# Mutations in a minibinder designed against a bacterial lysozyme

Target, a bacterial lysozyme: MESPNTNNFKKGIAFITSWETLKLKAYDDPAFATIGYGHLIAKRTCRSLKNNKTIIWPVNGITEQEFLNGINEERATEIFVEDLKIFEEGVRNKVTVPLYQYEFDALVSFLFNCGVDVVAPKLFEKLNKGDYSNAALEMDIVKSNNIILKGLVDRRAKERDIFNNNNYVNHK

Starting minibinder, 68 residues: MSLKEWLRKNLHSFRDIVEFLKEQAKKLSDEAAKELVKIAAEEFKLTKEEREAIEDAVEEVAEELRAQ

Structure prediction before any mutation:
Amino acid sequence: MESPNTNNFKKGIAFITSWETLKLKAYDDPAFATIGYGHLIAKRTCRSLKNNKTIIWPVNGITEQEFLNGINEERATEIFVEDLKIFEEGVRNKVTVPLYQYEFDALVSFLFNCGVDVVAPKLFEKLNKGDYSNAALEMDIVKSNNIILKGLVDRRAKERDIFNNNNYVNHK
Amino acid sequence: MSLKEWLRKNLHSFRDIVEFLKEQAKKLSDEAAKELVKIAAEEFKLTKEEREAIEDAVEEVAEELRAQ
């Protein structure tokens, strides 16, 4: 029987990946070879990477076979879980108060989408003073290029719902 | 407004730069497209890796058009 934290971790993974485009074959994004849930293979095009005989595989965790032939969703999720560790450590570095797994998962999603070095001083200041409810309101970065994006508004609201209510509602 | 000023005002991310340059490659001669990539690389201070990736992506677009 899995623990409640293991079950929540799996829900957190499903939540974040529900917002990402999955590509099972290597592709350029928009000029860098990429695979899975936005995993960077190399800062060069797929064509350049394929044609370079001096490349030593694996590159950023991707084998030559995987680059050439693609991966399945299980493997894409494995890669994503490994990539997520930087953001998990980012949350651990920024937060000095206890977190339930679902609160942790919401913050990891926030950092994943907004950057591990996101500038959200009010969020972490309030959280580290124990003001969980008012901190959750500060998960409110909804602009790209100074334009409010409805997708970001929706994502932030769903992240706050995980944080406040242990309620994971995936993007459809 | 100069080309460099226009680029700074209208292109805000590496993605914007790449998409713009690939679209221009559909319209420009190979020589003009290469020059535009050089100008953008200098203006946005792109790394060597970034510049080389864009150059290859732009050339790929041009090759695909010639093959049609």

The target site comprised loop residues Asp28 to Phe32, Lys43 to Thr45 and Asn145, together with the helical Arg47 and Ser48. The binder faced it mainly with helices 2 and 4. Nothing was measured experimentally; all structures and binding effects are computational predictions. Each mutant was made from, and compared with, the best design so far.

## Val18Tyr and Glu49Trp

With Val18Tyr and Glu49Trp, the predicted interaction was strongly disfavoured. Val18, in helix 2, had rested against target Pro30 and Ala31, and Glu49, in helix 4, against target Lys43. The mutant could not be placed reliably on the target. Either large aromatic side chain may have crowded the interface.

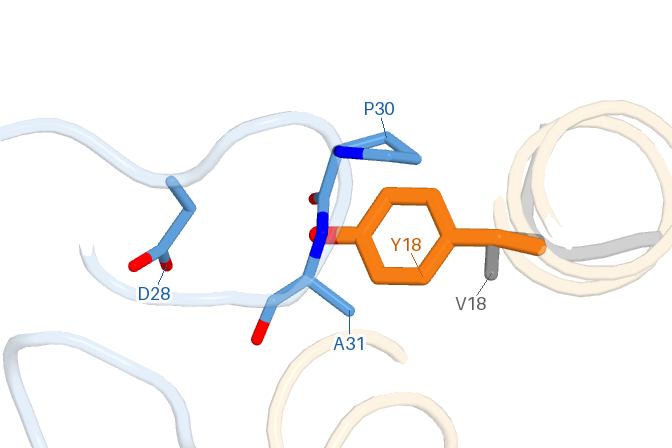
Val18Tyr overlaid on the earlier pose near target Asp28, Pro30 and Ala31, with the old side chain gray, the new one orange and target residues blue. These views use one predicted model apiece and draw its polar contacts as dashes; the text goes by what most predictions agree on, which may be fewer bonds.

## Lys9Glu and Lys38Arg

When Lys9Glu and Lys38Arg were modeled, the complex was stabilized, and both were kept. Neither position, in helices 1 and 3 respectively, touched the target consistently before or after, so contacts did not explain the gain.

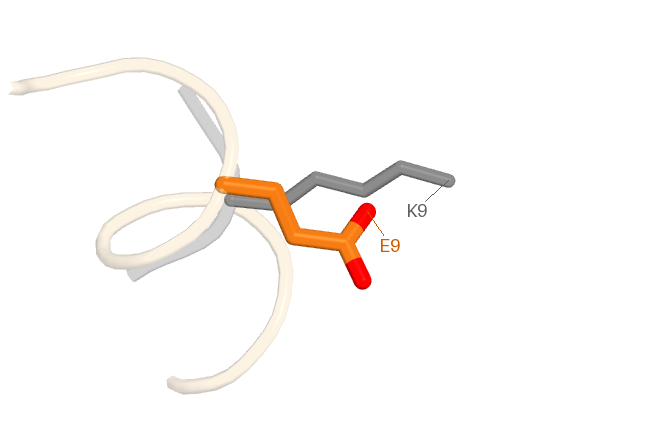
Lys9Glu, with no target residue near enough to draw.

## Glu60Met

Predicted binding of the Glu60Met mutant was stronger than that of the best design so far, and the mutation was carried forward. Glu60, in helix 4, had lain against target Arg47 but close to the like charge of target Asp28. Methionine preserved the Arg47 contact with a neutral, flexible chain, probably relieving that repulsion.

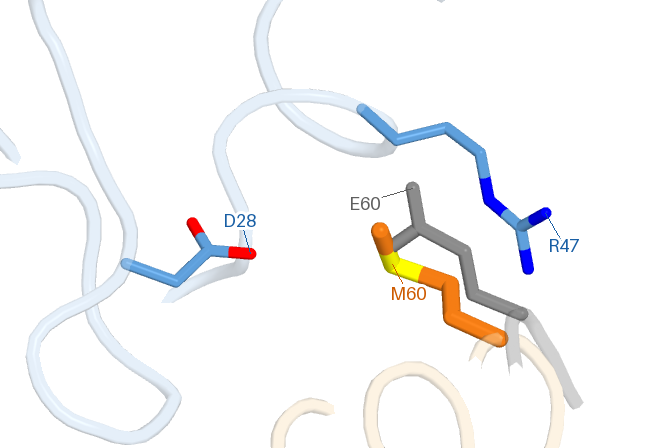
Glu60Met beside target Asp28 and Arg47.

## Ala53Pro and Glu63Gln

For Ala53Pro with Glu63Gln, predicted affinity fell. Ala53 had touched target Phe32, and proline reached target Ala31 as well, but proline lacks the backbone hydrogen-bond donor a helix needs. Gln63 reduced a salt bridge with target Arg47 to a hydrogen bond. Either change to helix 4 could have been responsible.

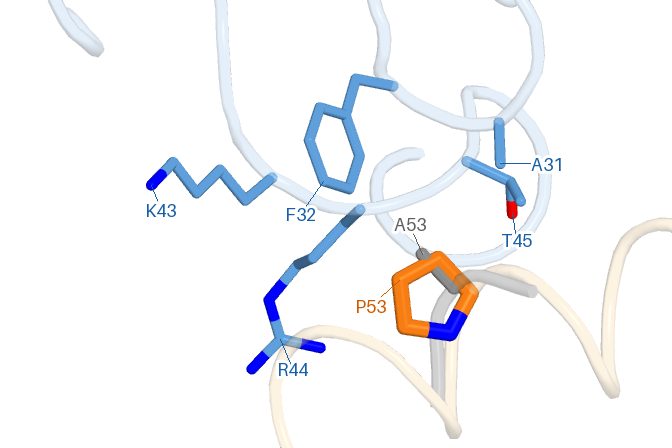
Ala53Pro with target Ala31, Phe32, Lys43, Arg44 and Thr45.

## Lys45Gln

Under Lys45Gln, the predicted interaction was essentially unaffected, and the mutation was not kept. This binder loop position had no persistent contact with the target as either lysine or glutamine.

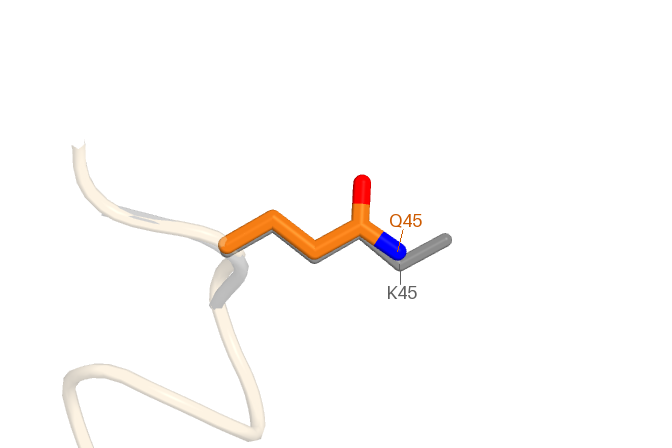
Lys45Gln, with no target residue within drawing range.

## His12Ser and Met60Trp

Modeling His12Ser with Met60Trp greatly destabilized the complex. In a binder loop, serine formed a hydrogen bond to target Asn145, which histidine had leaned against. Trp60 still met target Arg47, as methionine had. The rigid indole may have fitted poorly, or the histidine ring may have been missed; the contacts did not settle it.

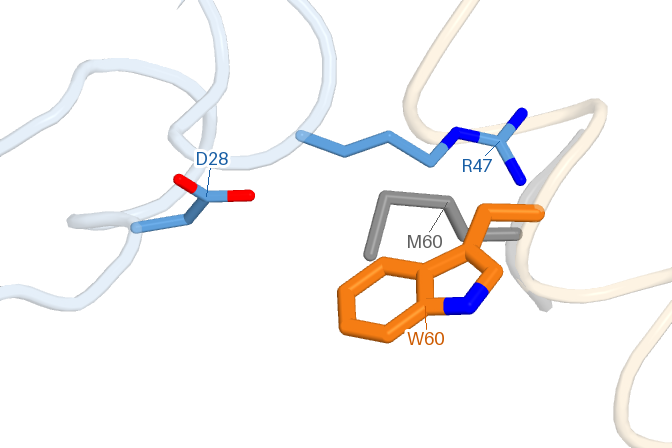
Met60Trp near target Asp28 and Arg47.

## Ala57Leu

The Ala57Leu mutant was predicted to bind far more strongly, and it became the best design so far. Ala57, in helix 4, had only grazed target Ala31 and Thr45, whereas leucine settled against both and reached target Asp28. The larger hydrophobic side chain apparently filled an underused space.

Neighbouring contacts also shifted. Binder Phe14 gained target Pro30 and Ala31, binder Glu50 gained target Phe32, and binder Val18 lost target Ala31.

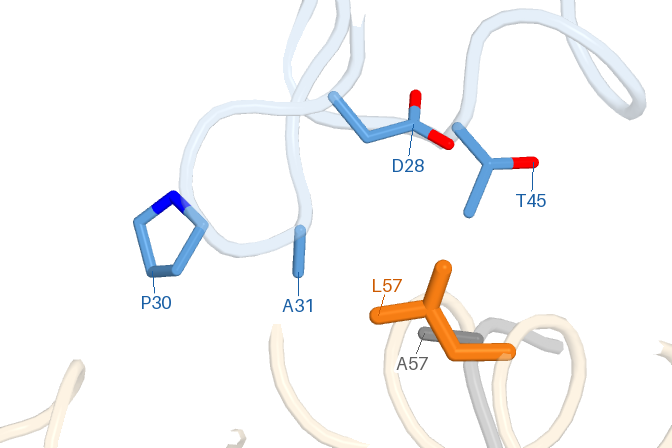
Ala57Leu among target Asp28, Pro30, Ala31 and Thr45.

## Glu49Thr and Glu63Met

Computed affinity dropped with Glu49Thr and Glu63Met. The shorter Thr49 only brushed target Lys43 and Phe32, where glutamate had lain against Lys43. Met63 gave up the salt bridge to target Arg47 and scarcely reached it. Both mutations removed an acid near a basic target residue, a plausible cost that could not be assigned to either alone.

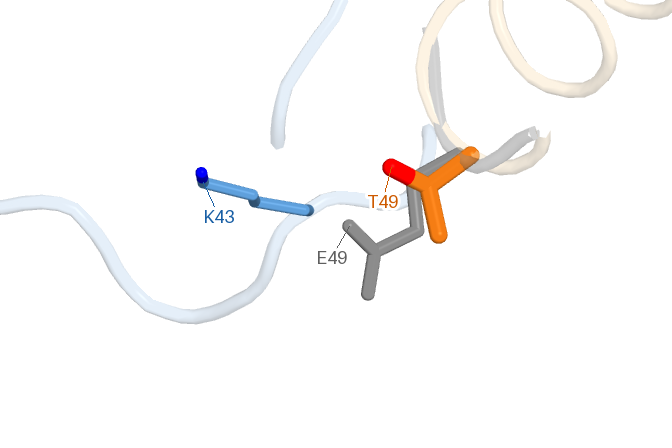
Glu49Thr next to target Lys43.

## Ser29Pro

Ser29Pro left the predicted interaction about level and was not adopted. Neither residue engaged the target from this binder loop, which seemed to tolerate proline's restricted backbone.

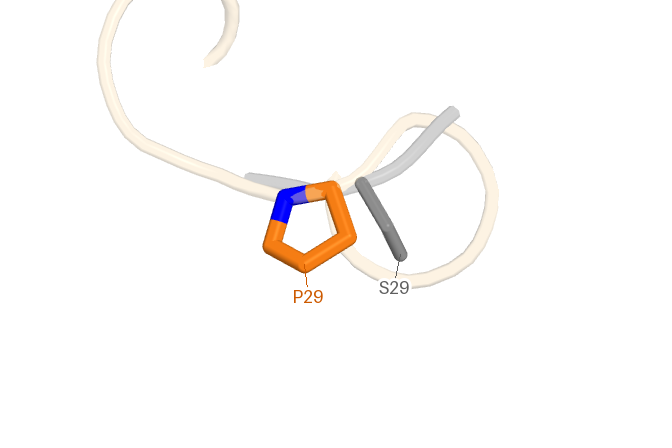
Ser29Pro, with no target residue close enough to show.

## Ala32Glu

When Ala32Glu was modeled, the complex was about as stable as before, and alanine was retained. This helix 3 position stayed off the interface. Binder Leu57 lost its contact with target Asp28, with no evident penalty.

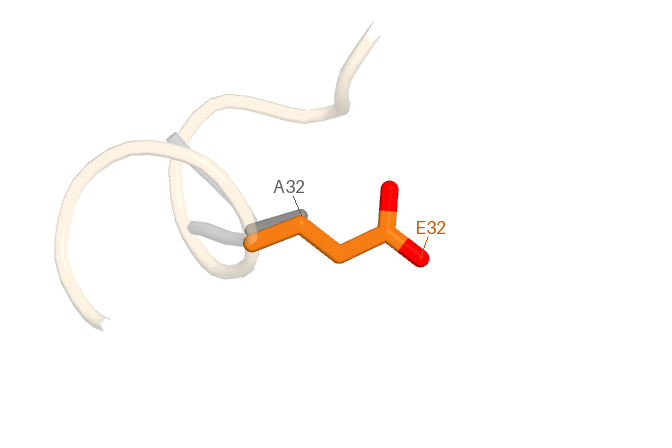
Ala32Glu, with no target residue near enough to draw.

## Ser29Pro and Ala32Glu

Predicted binding with Ser29Pro and Ala32Glu together was on par with the best design so far, which stood. Neither position held a lasting target contact, and combining the mutations revealed no added benefit.

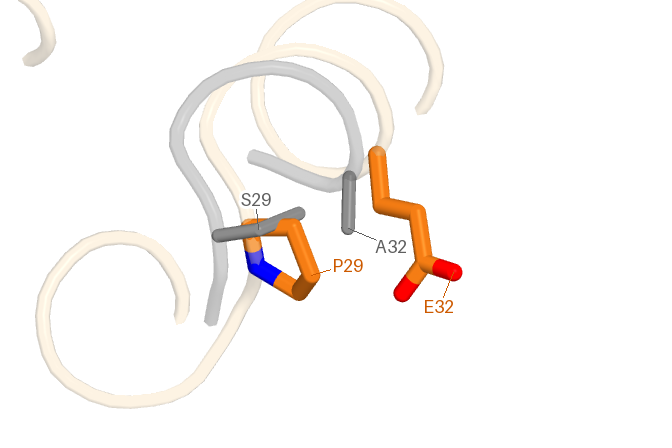
Ser29Pro and Ala32Glu, with no target residue within drawing range.

## Lys27Val and Ser29Pro

For Lys27Val with Ser29Pro, predicted affinity stayed roughly level, and neither was kept. Position 27 belonged to helix 2 but, like position 29, made no regular contact with the target before or after mutation.

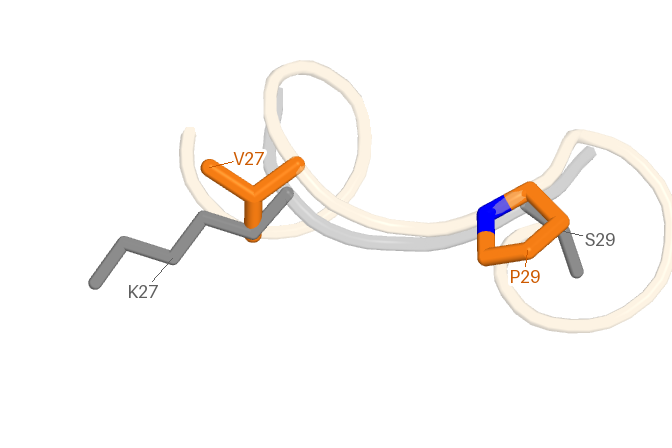
Lys27Val and Ser29Pro, with no target residue close enough to show.

## Val18Ile

Under Val18Ile, the modeled interaction was strongly disfavoured. Valine had touched target Pro30, and isoleucine touched both Pro30 and Ala31, so the loss was not one of contact. The extra methylene may have been too much for a tight space, holding helix 2 away from its best fit.

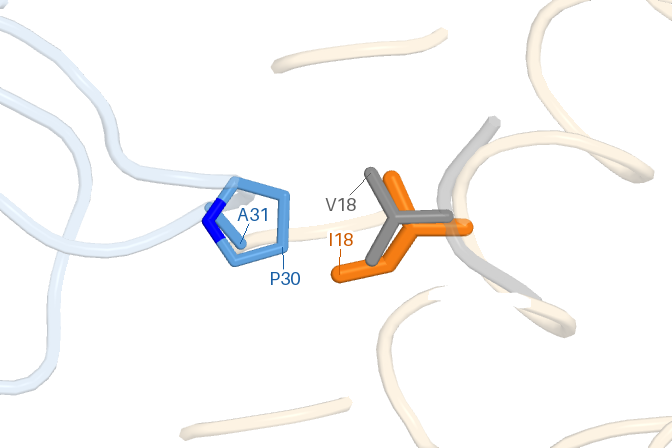
Val18Ile against target Pro30 and Ala31.

## Phe14Leu and Glu50Ile

Modeling Phe14Leu with Glu50Ile destabilized the complex. Phe14, in helix 2, had spanned target Pro30, Ala31 and Phe32, but leucine retained only Pro30. In helix 4, Ile50 kept glutamate's contact with target Phe32, which binder Glu49 now also reached. Losing the aromatic ring's coverage was the likelier cause, although it was not tested alone.

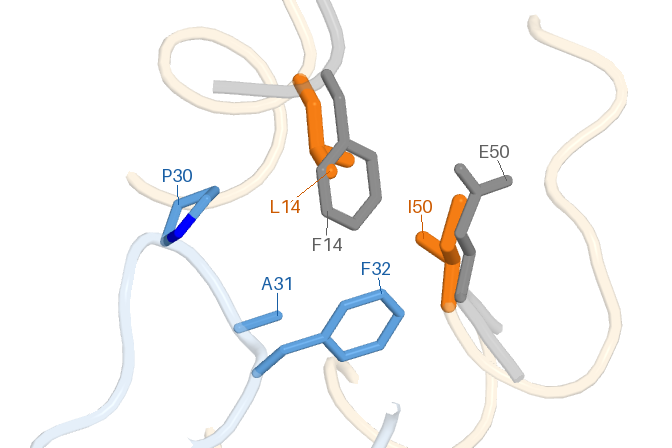
Phe14Leu and Glu50Ile with target Pro30, Ala31 and Phe32.

## Val18Tyr

Predicted binding with Val18Tyr alone was far weaker than that of the best design so far. Where valine had sat against target Pro30, tyrosine left the binder without a dependable binding position. Together with the isoleucine result, this suggested little room for anything larger than valine.

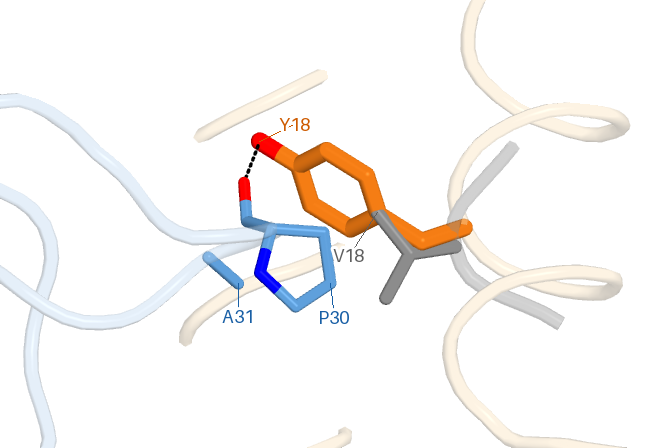
Val18Tyr near target Pro30 and Ala31.

## Arg15Met

For Arg15Met, computed affinity fell. Arg15, in helix 2, had formed a salt bridge with target Asp29 while lying along target Pro30. Methionine kept only the Pro30 contact, implying that the charged tip contributed something a nonpolar chain could not.

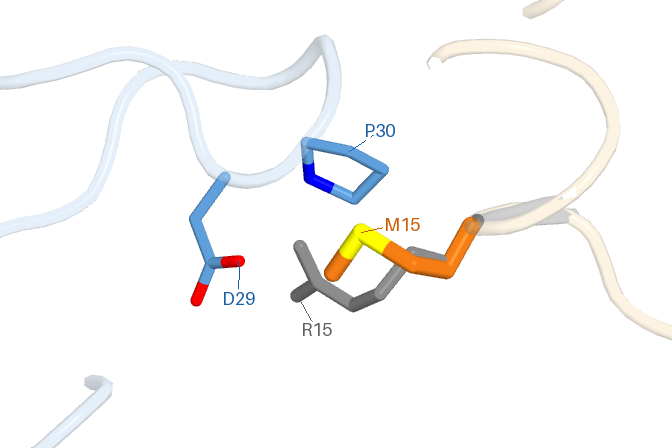
Arg15Met beside target Asp29 and Pro30.

## Met60Arg

With Met60Arg, the predicted interaction was disfavoured. Methionine had nestled against target Thr45 and Arg47. Arginine gained a salt bridge to target Asp28, but lost Thr45 and placed a positive charge beside Arg47. Since glutamate had also fared worse than methionine, a neutral chain seemed to suit this position between opposite target charges.

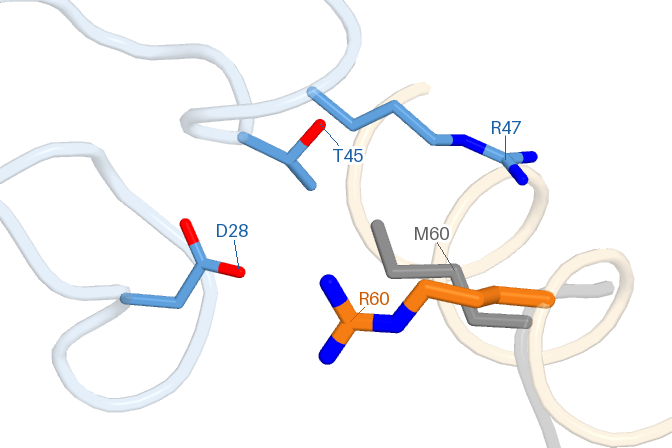
Met60Arg among target Asp28, Thr45 and Arg47.

## Glu50Leu and Asp56Gln

When Glu50Leu and Asp56Gln were modeled, the complex was greatly destabilized, and no trustworthy arrangement emerged. Glu50 had contacted target Phe32. Asp56, also in helix 4, had lain against target Thr45, hydrogen-bonded to it and formed a salt bridge with target Arg47. The longer, neutral glutamine could not supply that salt bridge and was the more probable cause, though Leu50 may have contributed.

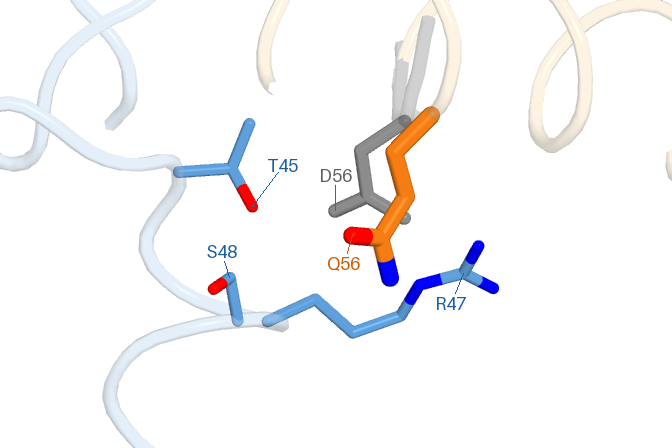
Asp56Gln overlaid on the earlier pose near target Thr45, Arg47 and Ser48.

## The final design

The best design overall carried Lys9Glu, Lys38Arg, Ala57Leu and Glu60Met. It was predicted to bind far better than the starting design, with a confidently modeled interface.

Final sequence: MSLKEWLRENLHSFRDIVEFLKEQAKKLSDEAAKELVRIAAEEFKLTKEEREAIEDLVEMVAEELRAQ

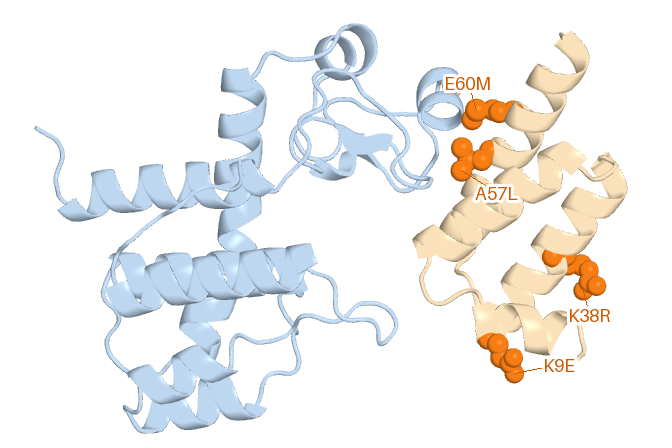
The whole final complex, with the target pale blue, the binder pale orange and side chains that differ from the start as orange spheres.

## What the predictions favoured at this site

The predictions favoured closely fitted nonpolar side chains over the target's Pro30–Phe32 loop. Binder position 57 did much better with leucine, which filled the space by target Ala31 and Thr45, whereas position 18 did best with valine and poorly with anything larger that was tried. Aromatic Phe14 and small Ala53 completed this patch, although their replacements were tested only in pairs.

Around the patch, the predictions favoured complementary charges: binder Arg15 for target Asp29 and, on evidence from paired mutations, binder Asp56 and Glu63 for target Arg47 and binder Glu49 near target Lys43. Binder position 60, between target Asp28 and Arg47, preferred neutral, flexible methionine to either charge. Binder His12 and Glu50 added contacts with target Asn145 and Phe32, but their individual value remained unresolved.

The changes to avoid were added bulk at binder position 18, charge at 60 and loss of the existing salt bridges, and possibly tryptophan at 60 or proline within helix 4. An extra contact did not by itself improve predicted binding, and mutations away from the interface mostly made little difference, apart from the unexplained gain from Lys9Glu with Lys38Arg.